Client: Which surface of the target, peptidase M14 from Enterobacterales, does our nanobody cover?

Consultant: A mostly helical face, with acidic patches, a polar middle and some exposed hydrophobic side chains. The structures and outcomes I describe are a model's predictions, plausible but unverified by measurement.

Client: The target is: MSVEWVGVADSAVKIGLGALITIVGGWITLKLTHRHEIRKEAIVQRLLDIEKKTDRYIDFLSSSQLLMQKYLYDSCDPGGEDYTDYMRLHNIVSLTSTSELRFYAFDTQAKVSQFILLRKPSDLIDPCRDAARNSVSVLQGVVSAELLQDKATLQGKPHAWWAP

The starting binder is: QVKLQQSGGGLVQPGGSLRLSCAASESISRVYAMGWYRQAPGNQRELVATINRHGRISYADSVKGRFTISRDNAKNTVYLQMNNLEPGDTAVYYCNLSNWILLEGWQNYWGQGTQVTVSS

Predicted starting complex, target first:
Amino acid sequence: MSVEWVGVADSAVKIGLGALITIVGGWITLKLTHRHEIRKEAIVQRLLDIEKKTDRYIDFLSSSQLLMQKYLYDSCDPGGEDYTDYMRLHNIVSLTSTSELRFYAFDTQAKVSQFILLRKPSDLIDPCRDAARNSVSVLQGVVSAELLQDKATLQGKPHAWWAP
Amino acid sequence: QVKLQQSGGGLVQPGGSLRLSCAASESISRVYAMGWYRQAPGNQRELVATINRHGRISYADSVKGRFTISRDNAKNTVYLQMNNLEPGDTAVYYCNLSNWILLEGWQNYWGQGTQVTVSS
């Protein structure tokens, strides 16, 4: 199993969050004019915003996965700390996302909740688990696409390359 | 290539205590969650305790009040202090690192396992 772990770590370094921050932060800072200093400050702020967005979604997605693992065969208490914290993470994402991402985050929260709150044992474990897993997979795809687009627009920031 | 090296464990009498350690070969600052799972013969692997990168801790109901998870970021090590052990705690204990990799999804890394046996 060590080969899978090496492959995952290599992929994360090449494609993932660390490479995005390092490439953009280190090489885009151009030093040609006063306009480049204003642009540099905007790029730094946008990098911070991307990092915060990434952290919020990683927290929510990670919590979704951990709760599905923990409550695979047991029922989660809706009044407990696990569920209360999960709802808090969902609310953070919901308040800070566009309507498209908010829709997928809500769908994920609903299906994960349905699975972890399900009284177990139950004939419904497999279908609820599958629905929750599918919703997490969809949200991951949408979030990843948005973060990759954020990286792409940072390199060719629209205000900068539209300016004569 | 995160490698998890577990230590601790062994044989102890009911009511006794043990401390398990799990040292990671690389920084754990990127890791979302670290924790401990256990598996008795013939049973599914069950979560015992987790601690996430924000310090939030979650315990299985069967161990609340008896077990304490902690971490030392300087040593890249997570600990499980097990007090007031019962025969039902007998299992192989596995350290886990769980991390979200962009585009790859949720990934799990496991330690080699350590036997904890509680018997008179």

Consultant: I number each chain sequentially, without an antibody scheme. Each variant is built on, and compared with, the reference, our best design so far.

Client: Should W100N, in CDR3, bind worse than the start?

Consultant: No, it is predicted to bind better, and becomes the reference. Tryptophan lies against target I58, L61 and Q140; asparagine keeps I58 and hydrogen-bonds to Q140. The pose shifts, and the backbone of binder L102 bonds to target Q140 and S144, so the smaller residue may let the loop settle.

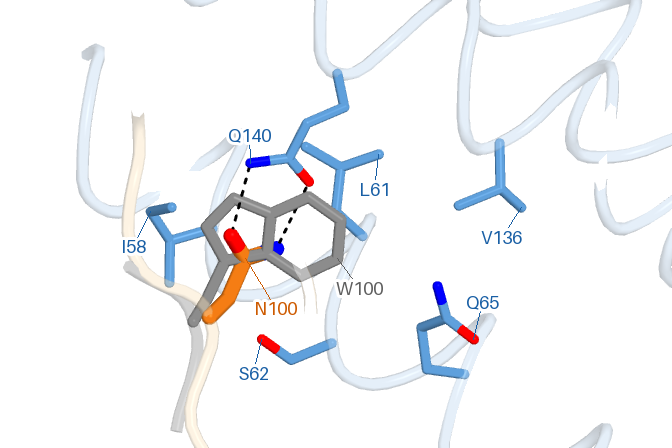
W100N near target I58, L61 and Q140, with the old side chain gray, the new orange and target residues blue. Here and below, any dashes link polar atoms that lie close in one sampled model; the discussion ignores those that don't recur across predictions.

Client: Would swapping in H54R, in CDR2, improve our hit?

Consultant: No, a predicted setback. Histidine hydrogen-bonds to target D59. Arginine makes a salt bridge there but approaches target R88, and repulsion may outweigh the gain.

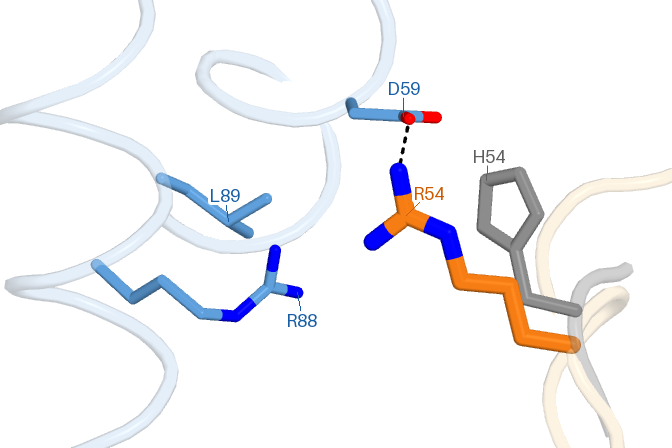
H54R with target D59, R88 and L89.

Client: What happens to affinity with Y32L, in CDR1?

Consultant: Predicted affinity falls sharply. Tyrosine rests on target D59, S62 and L66, whereas leucine leaves the model unable to place the binder reliably. The broad ring probably matters.

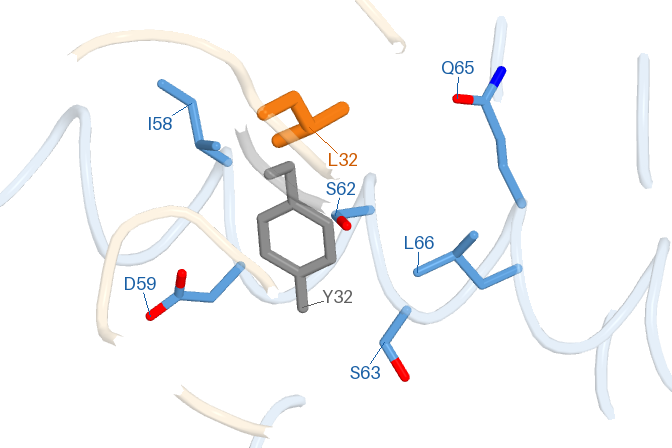
Y32L with target D59, S62 and L66.

Client: Do Y32F and L103Y together push affinity up or down?

Consultant: Down, in the model. Phenylalanine preserves the ring's contacts, while tyrosine at 103, in CDR3, trades target L148 for S144. Losing a hydrophobic partner could hurt, but the mutations cannot be separated.

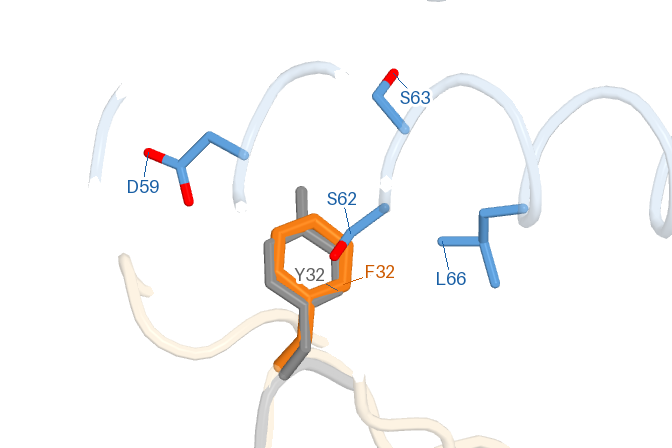
Y32F with target D59, S62, S63 and L66.

Client: Should I101G with L103F bind worse than the reference?

Consultant: No, better, by prediction, so both stay. Position 101 only grazes target Q140 either way, while phenylalanine holds target L148 and adds S144. Binder N96 gains a bond to target Q69 and N100 one to S62, though L102 loses S144. Broader packing or a more flexible loop could be responsible.

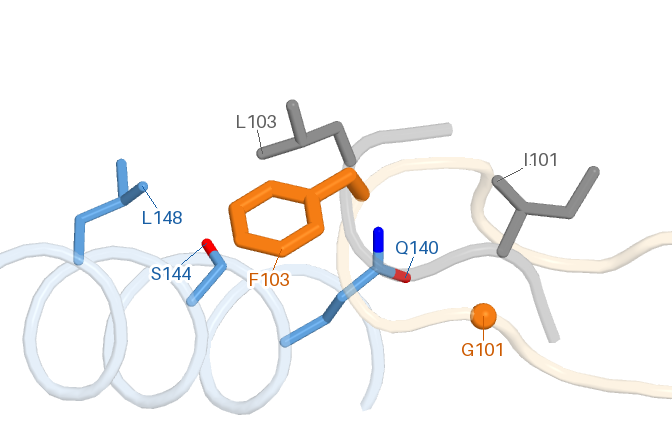
L103F and I101G with target Q140, S144 and L148.

Client: Would L102V improve our hit?

Consultant: Yes, a predicted improvement, and the new reference. Valine gives up target T54 and I58 but retains Y57, V143, L147 and the backbone bond to Q140. Lost contacts don't explain a gain; perhaps the shorter side chain fits more easily.

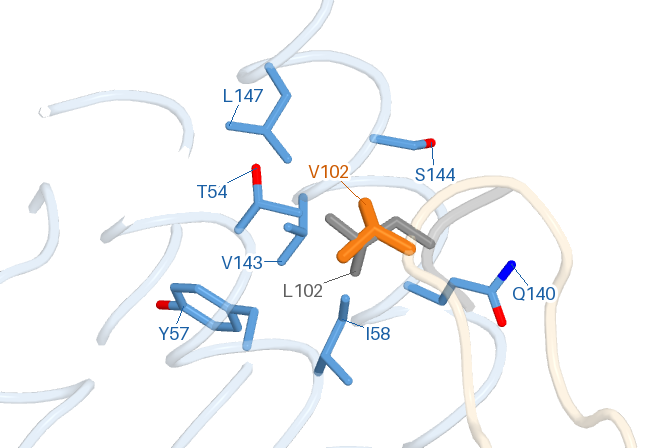
L102V with target Y57, Q140, V143 and L147.

Client: What do R30G and A33L, both in CDR1, do to affinity?

Consultant: Computed affinity drops steeply. Glycine forfeits arginine's salt bridge to target D55. Leucine touches target L66 as alanine does, but binder Y32 and Y37 lose packing on target S63 and Q69. Lost charge, crowding or both may be at fault.

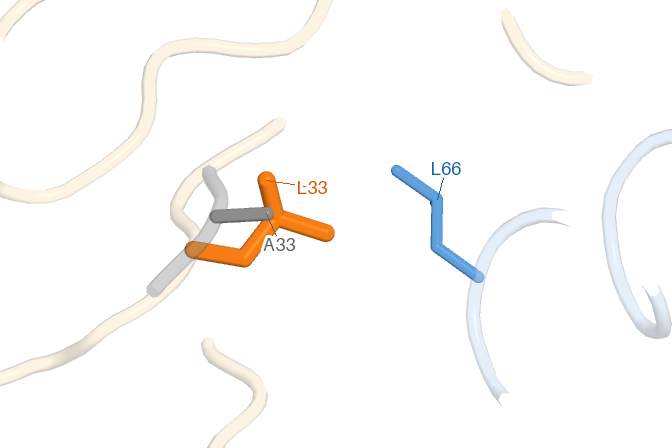
A33L beside target L66.

Client: Up or down for N99Q with G105S, in CDR3?

Consultant: Far down, the model says. Position 99 loses its faint contact with target I58 and S62, and 105 still just brushes Q140. Despite gains elsewhere, binder N100 loses its packing on target L61 and bonds to S62 and Q65, suggesting an altered loop shape.

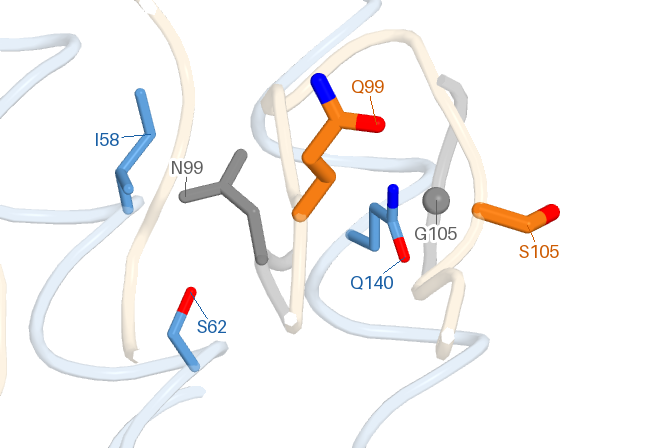
N99Q and G105S with target I58, S62 and Q140.

Client: Should Y32L bind worse on the current reference?

Consultant: Yes, it is expected to be far worse. Tyrosine now spans target D59, S62, S63 and L66; leucine reaches only I58 and S62. Binder R53 and R56 also lose hydrogen bonds, so the ring may help seat CDR2.

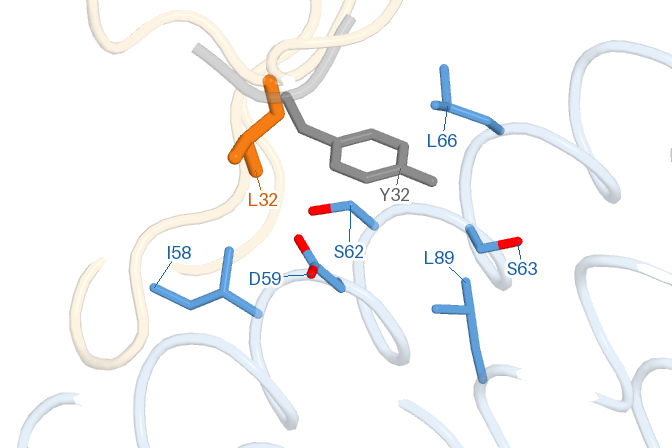
Y32L with target I58, D59, S62, S63 and L66.

Client: Would R56F with S58H, in CDR2, be an improvement?

Consultant: Yes, by prediction, and both carry forward. Phenylalanine gives up arginine's salt bridge to target D82 and backbone bond to E81, lying against E81 and D85 instead. Histidine keeps serine's hydrogen bond to target K70 and adds one to D82, while binder T50 also engages K70. That polar network may compensate, though neither mutation is isolated.

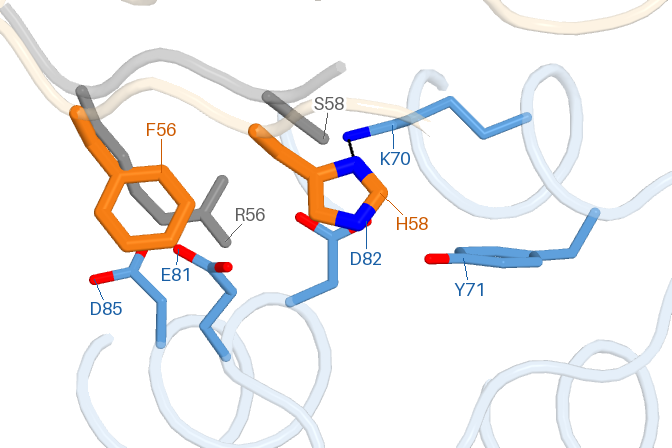
R56F and S58H with target K70, E81, D82 and D85.

Client: What happens with R53Y in CDR2 plus N96L in CDR3?

Consultant: Predicted affinity falls. Arginine's salt bridges to target D55 and D59 vanish, and tyrosine finds no lasting partner. Leucine cannot make asparagine's hydrogen bond to target Q69, and meets target F106 in a different pose. Either loss could dislodge the binder.

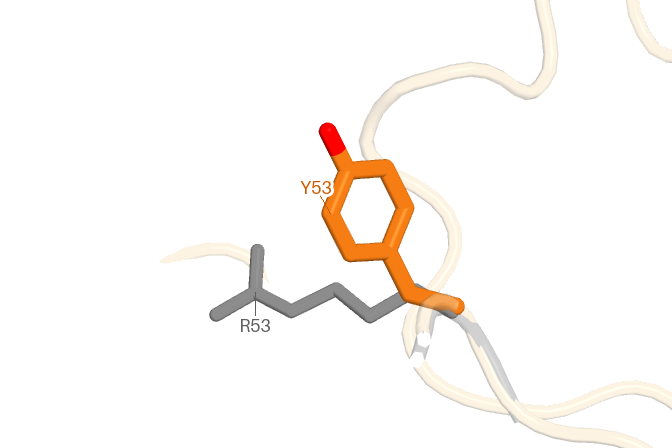
R53Y, with the old binder laid onto the new pose and no target residue near enough to draw.

Client: Does N96T alone move affinity up or down?

Consultant: Sharply down, in the model. The bond to target Q69 disappears, threonine makes no stable contact, and the binder sits differently. Polarity alone seems insufficient; asparagine's reach and geometry probably count.

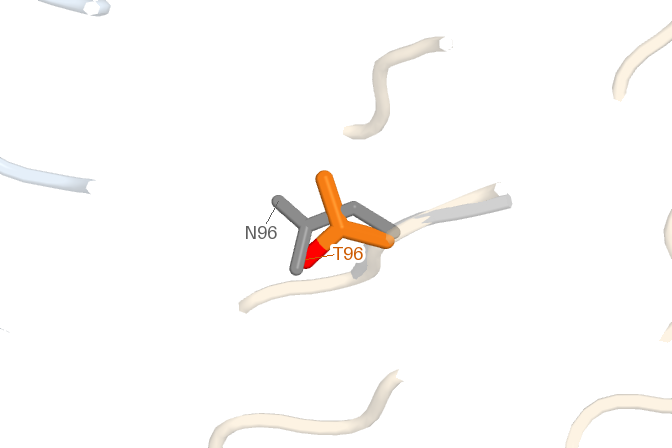
N96T, with the old binder laid onto the new pose and no target residue near enough to draw.

Client: Should R53S with F56W bind worse?

Consultant: Yes, far worse by prediction, with no dependable pose. Serine cannot replace arginine's charge at target D55 and D59. Whether tryptophan suits phenylalanine's place against target E81 and D85 remains unclear.

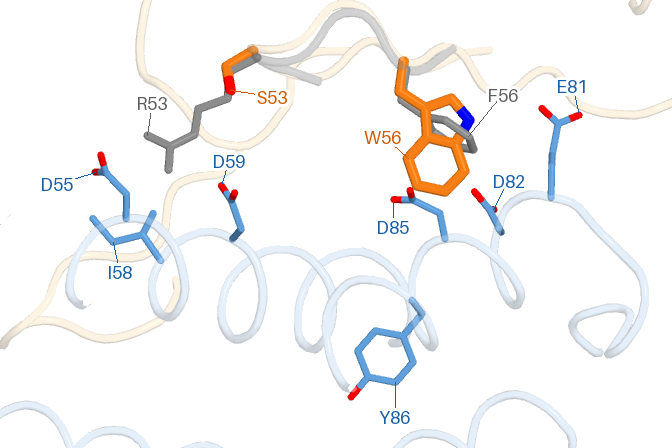
F56W and R53S laid onto the earlier pose, with target D55, D59, E81 and D85.

Client: Would Y32P with F56L improve our hit?

Consultant: No, a large predicted setback, and the binder's placement becomes uncertain. One ring leaves target D59, S62 and S63, the other E81 and D85. Proline may also distort CDR1, but I cannot apportion the loss.

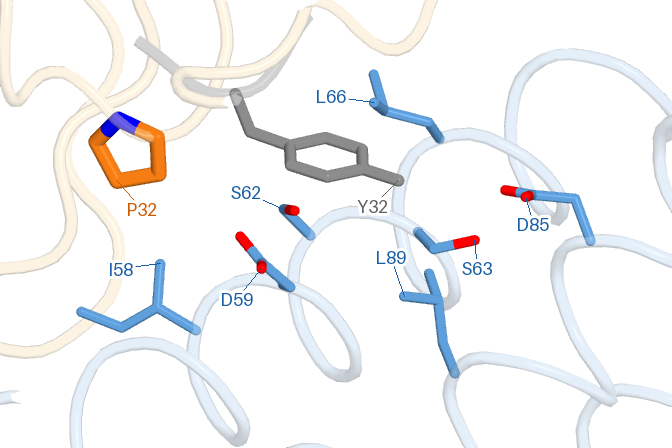
Y32P with target D59, S62 and S63.

Client: What does H54R do to affinity now?

Consultant: Modelled affinity falls heavily. Arginine abandons target D59 for a salt bridge with D85 and contact with L89, again near the like charge of R88. Binder T50 and H58 lose their bonds to target K70, suggesting a disturbance across CDR2.

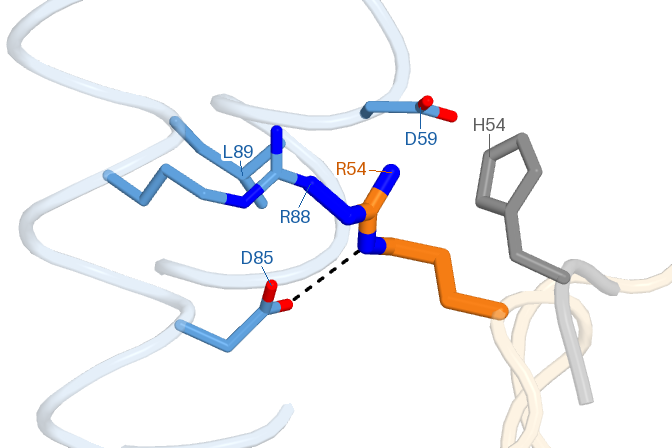
H54R with target D59, D85, R88 and L89.

Client: And R53S by itself, up or down?

Consultant: Far down, by prediction, with no trustworthy pose. Removing the arginine that bridges target D55 and D59 and bonds to D55's backbone is enough, even without F56W. It looks like an electrostatic anchor.

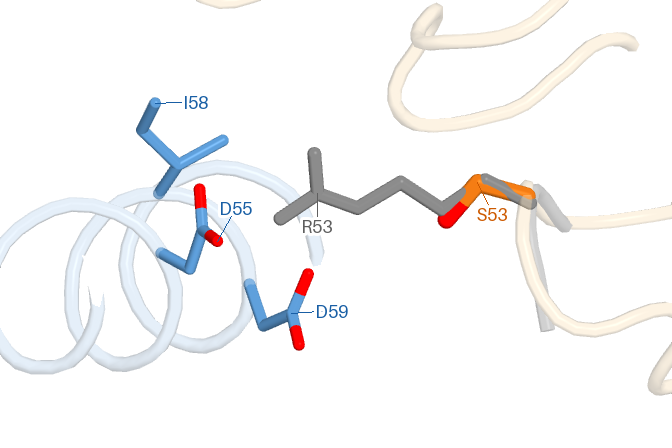
R53S laid onto the earlier pose, with target D55, I58 and D59.

Client: Should I57H, in CDR2, bind worse?

Consultant: Yes, it is predicted to. Both residues only skim target E81, so direct contacts explain little. Binder H58 loses its bond to target K70 and A33 its packing on L66, hinting at an indirect effect.

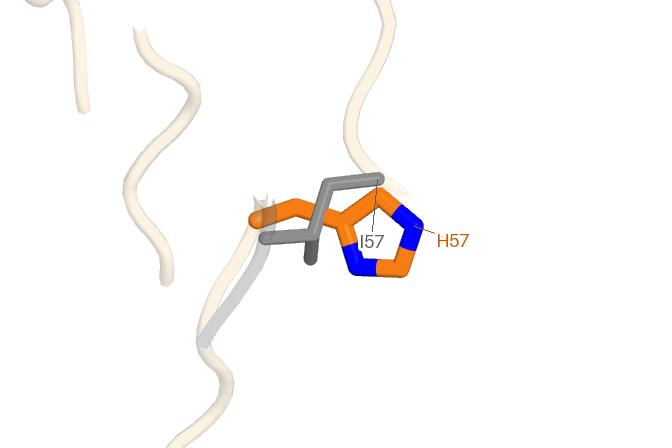
I57H, with no target residue near enough to draw.

Client: Which design is best overall?

Consultant: The one combining R56F, S58H, W100N, I101G, L102V and L103F. It is predicted to bind far better than the start, with a confidently modelled interface.

Its sequence is: QVKLQQSGGGLVQPGGSLRLSCAASESISRVYAMGWYRQAPGNQRELVATINRHGFIHYADSVKGRFTISRDNAKNTVYLQMNNLEPGDTAVYYCNLSNNGVFEGWQNYWGQGTQVTVSS

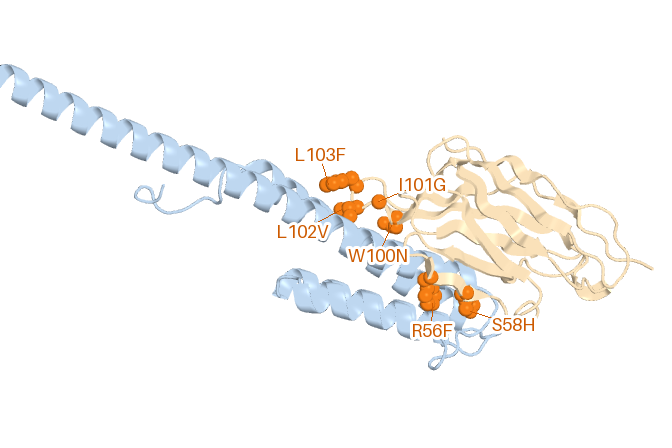
The final complex, target pale blue and binder pale orange, with side chains that differ from the start as orange spheres.

Client: So what does this target want from a binder?

Consultant: At target D55 and D59, the predictions favor arginine at binder 53, histidine at 54 and an aromatic ring at 32 that extends over target S62 and S63. In the polar middle they favor hydrogen bonders: binder N96 and Y37 for target Q69, T50 and H58 for K70, and N100 for S62, Q65 and Q140. Binder F56, introduced together with H58, covers target E81 and D85. The hydrophobic patch of target V143, L147 and L148 suits compact valine at binder 102 beside phenylalanine at 103.

They disfavor arginine at binder 54, near target R88, leucine at 32, and losing R53 or N96. Even binder residues with little contact, such as I57, deserve caution, since they may position the neighbors that carry the interface.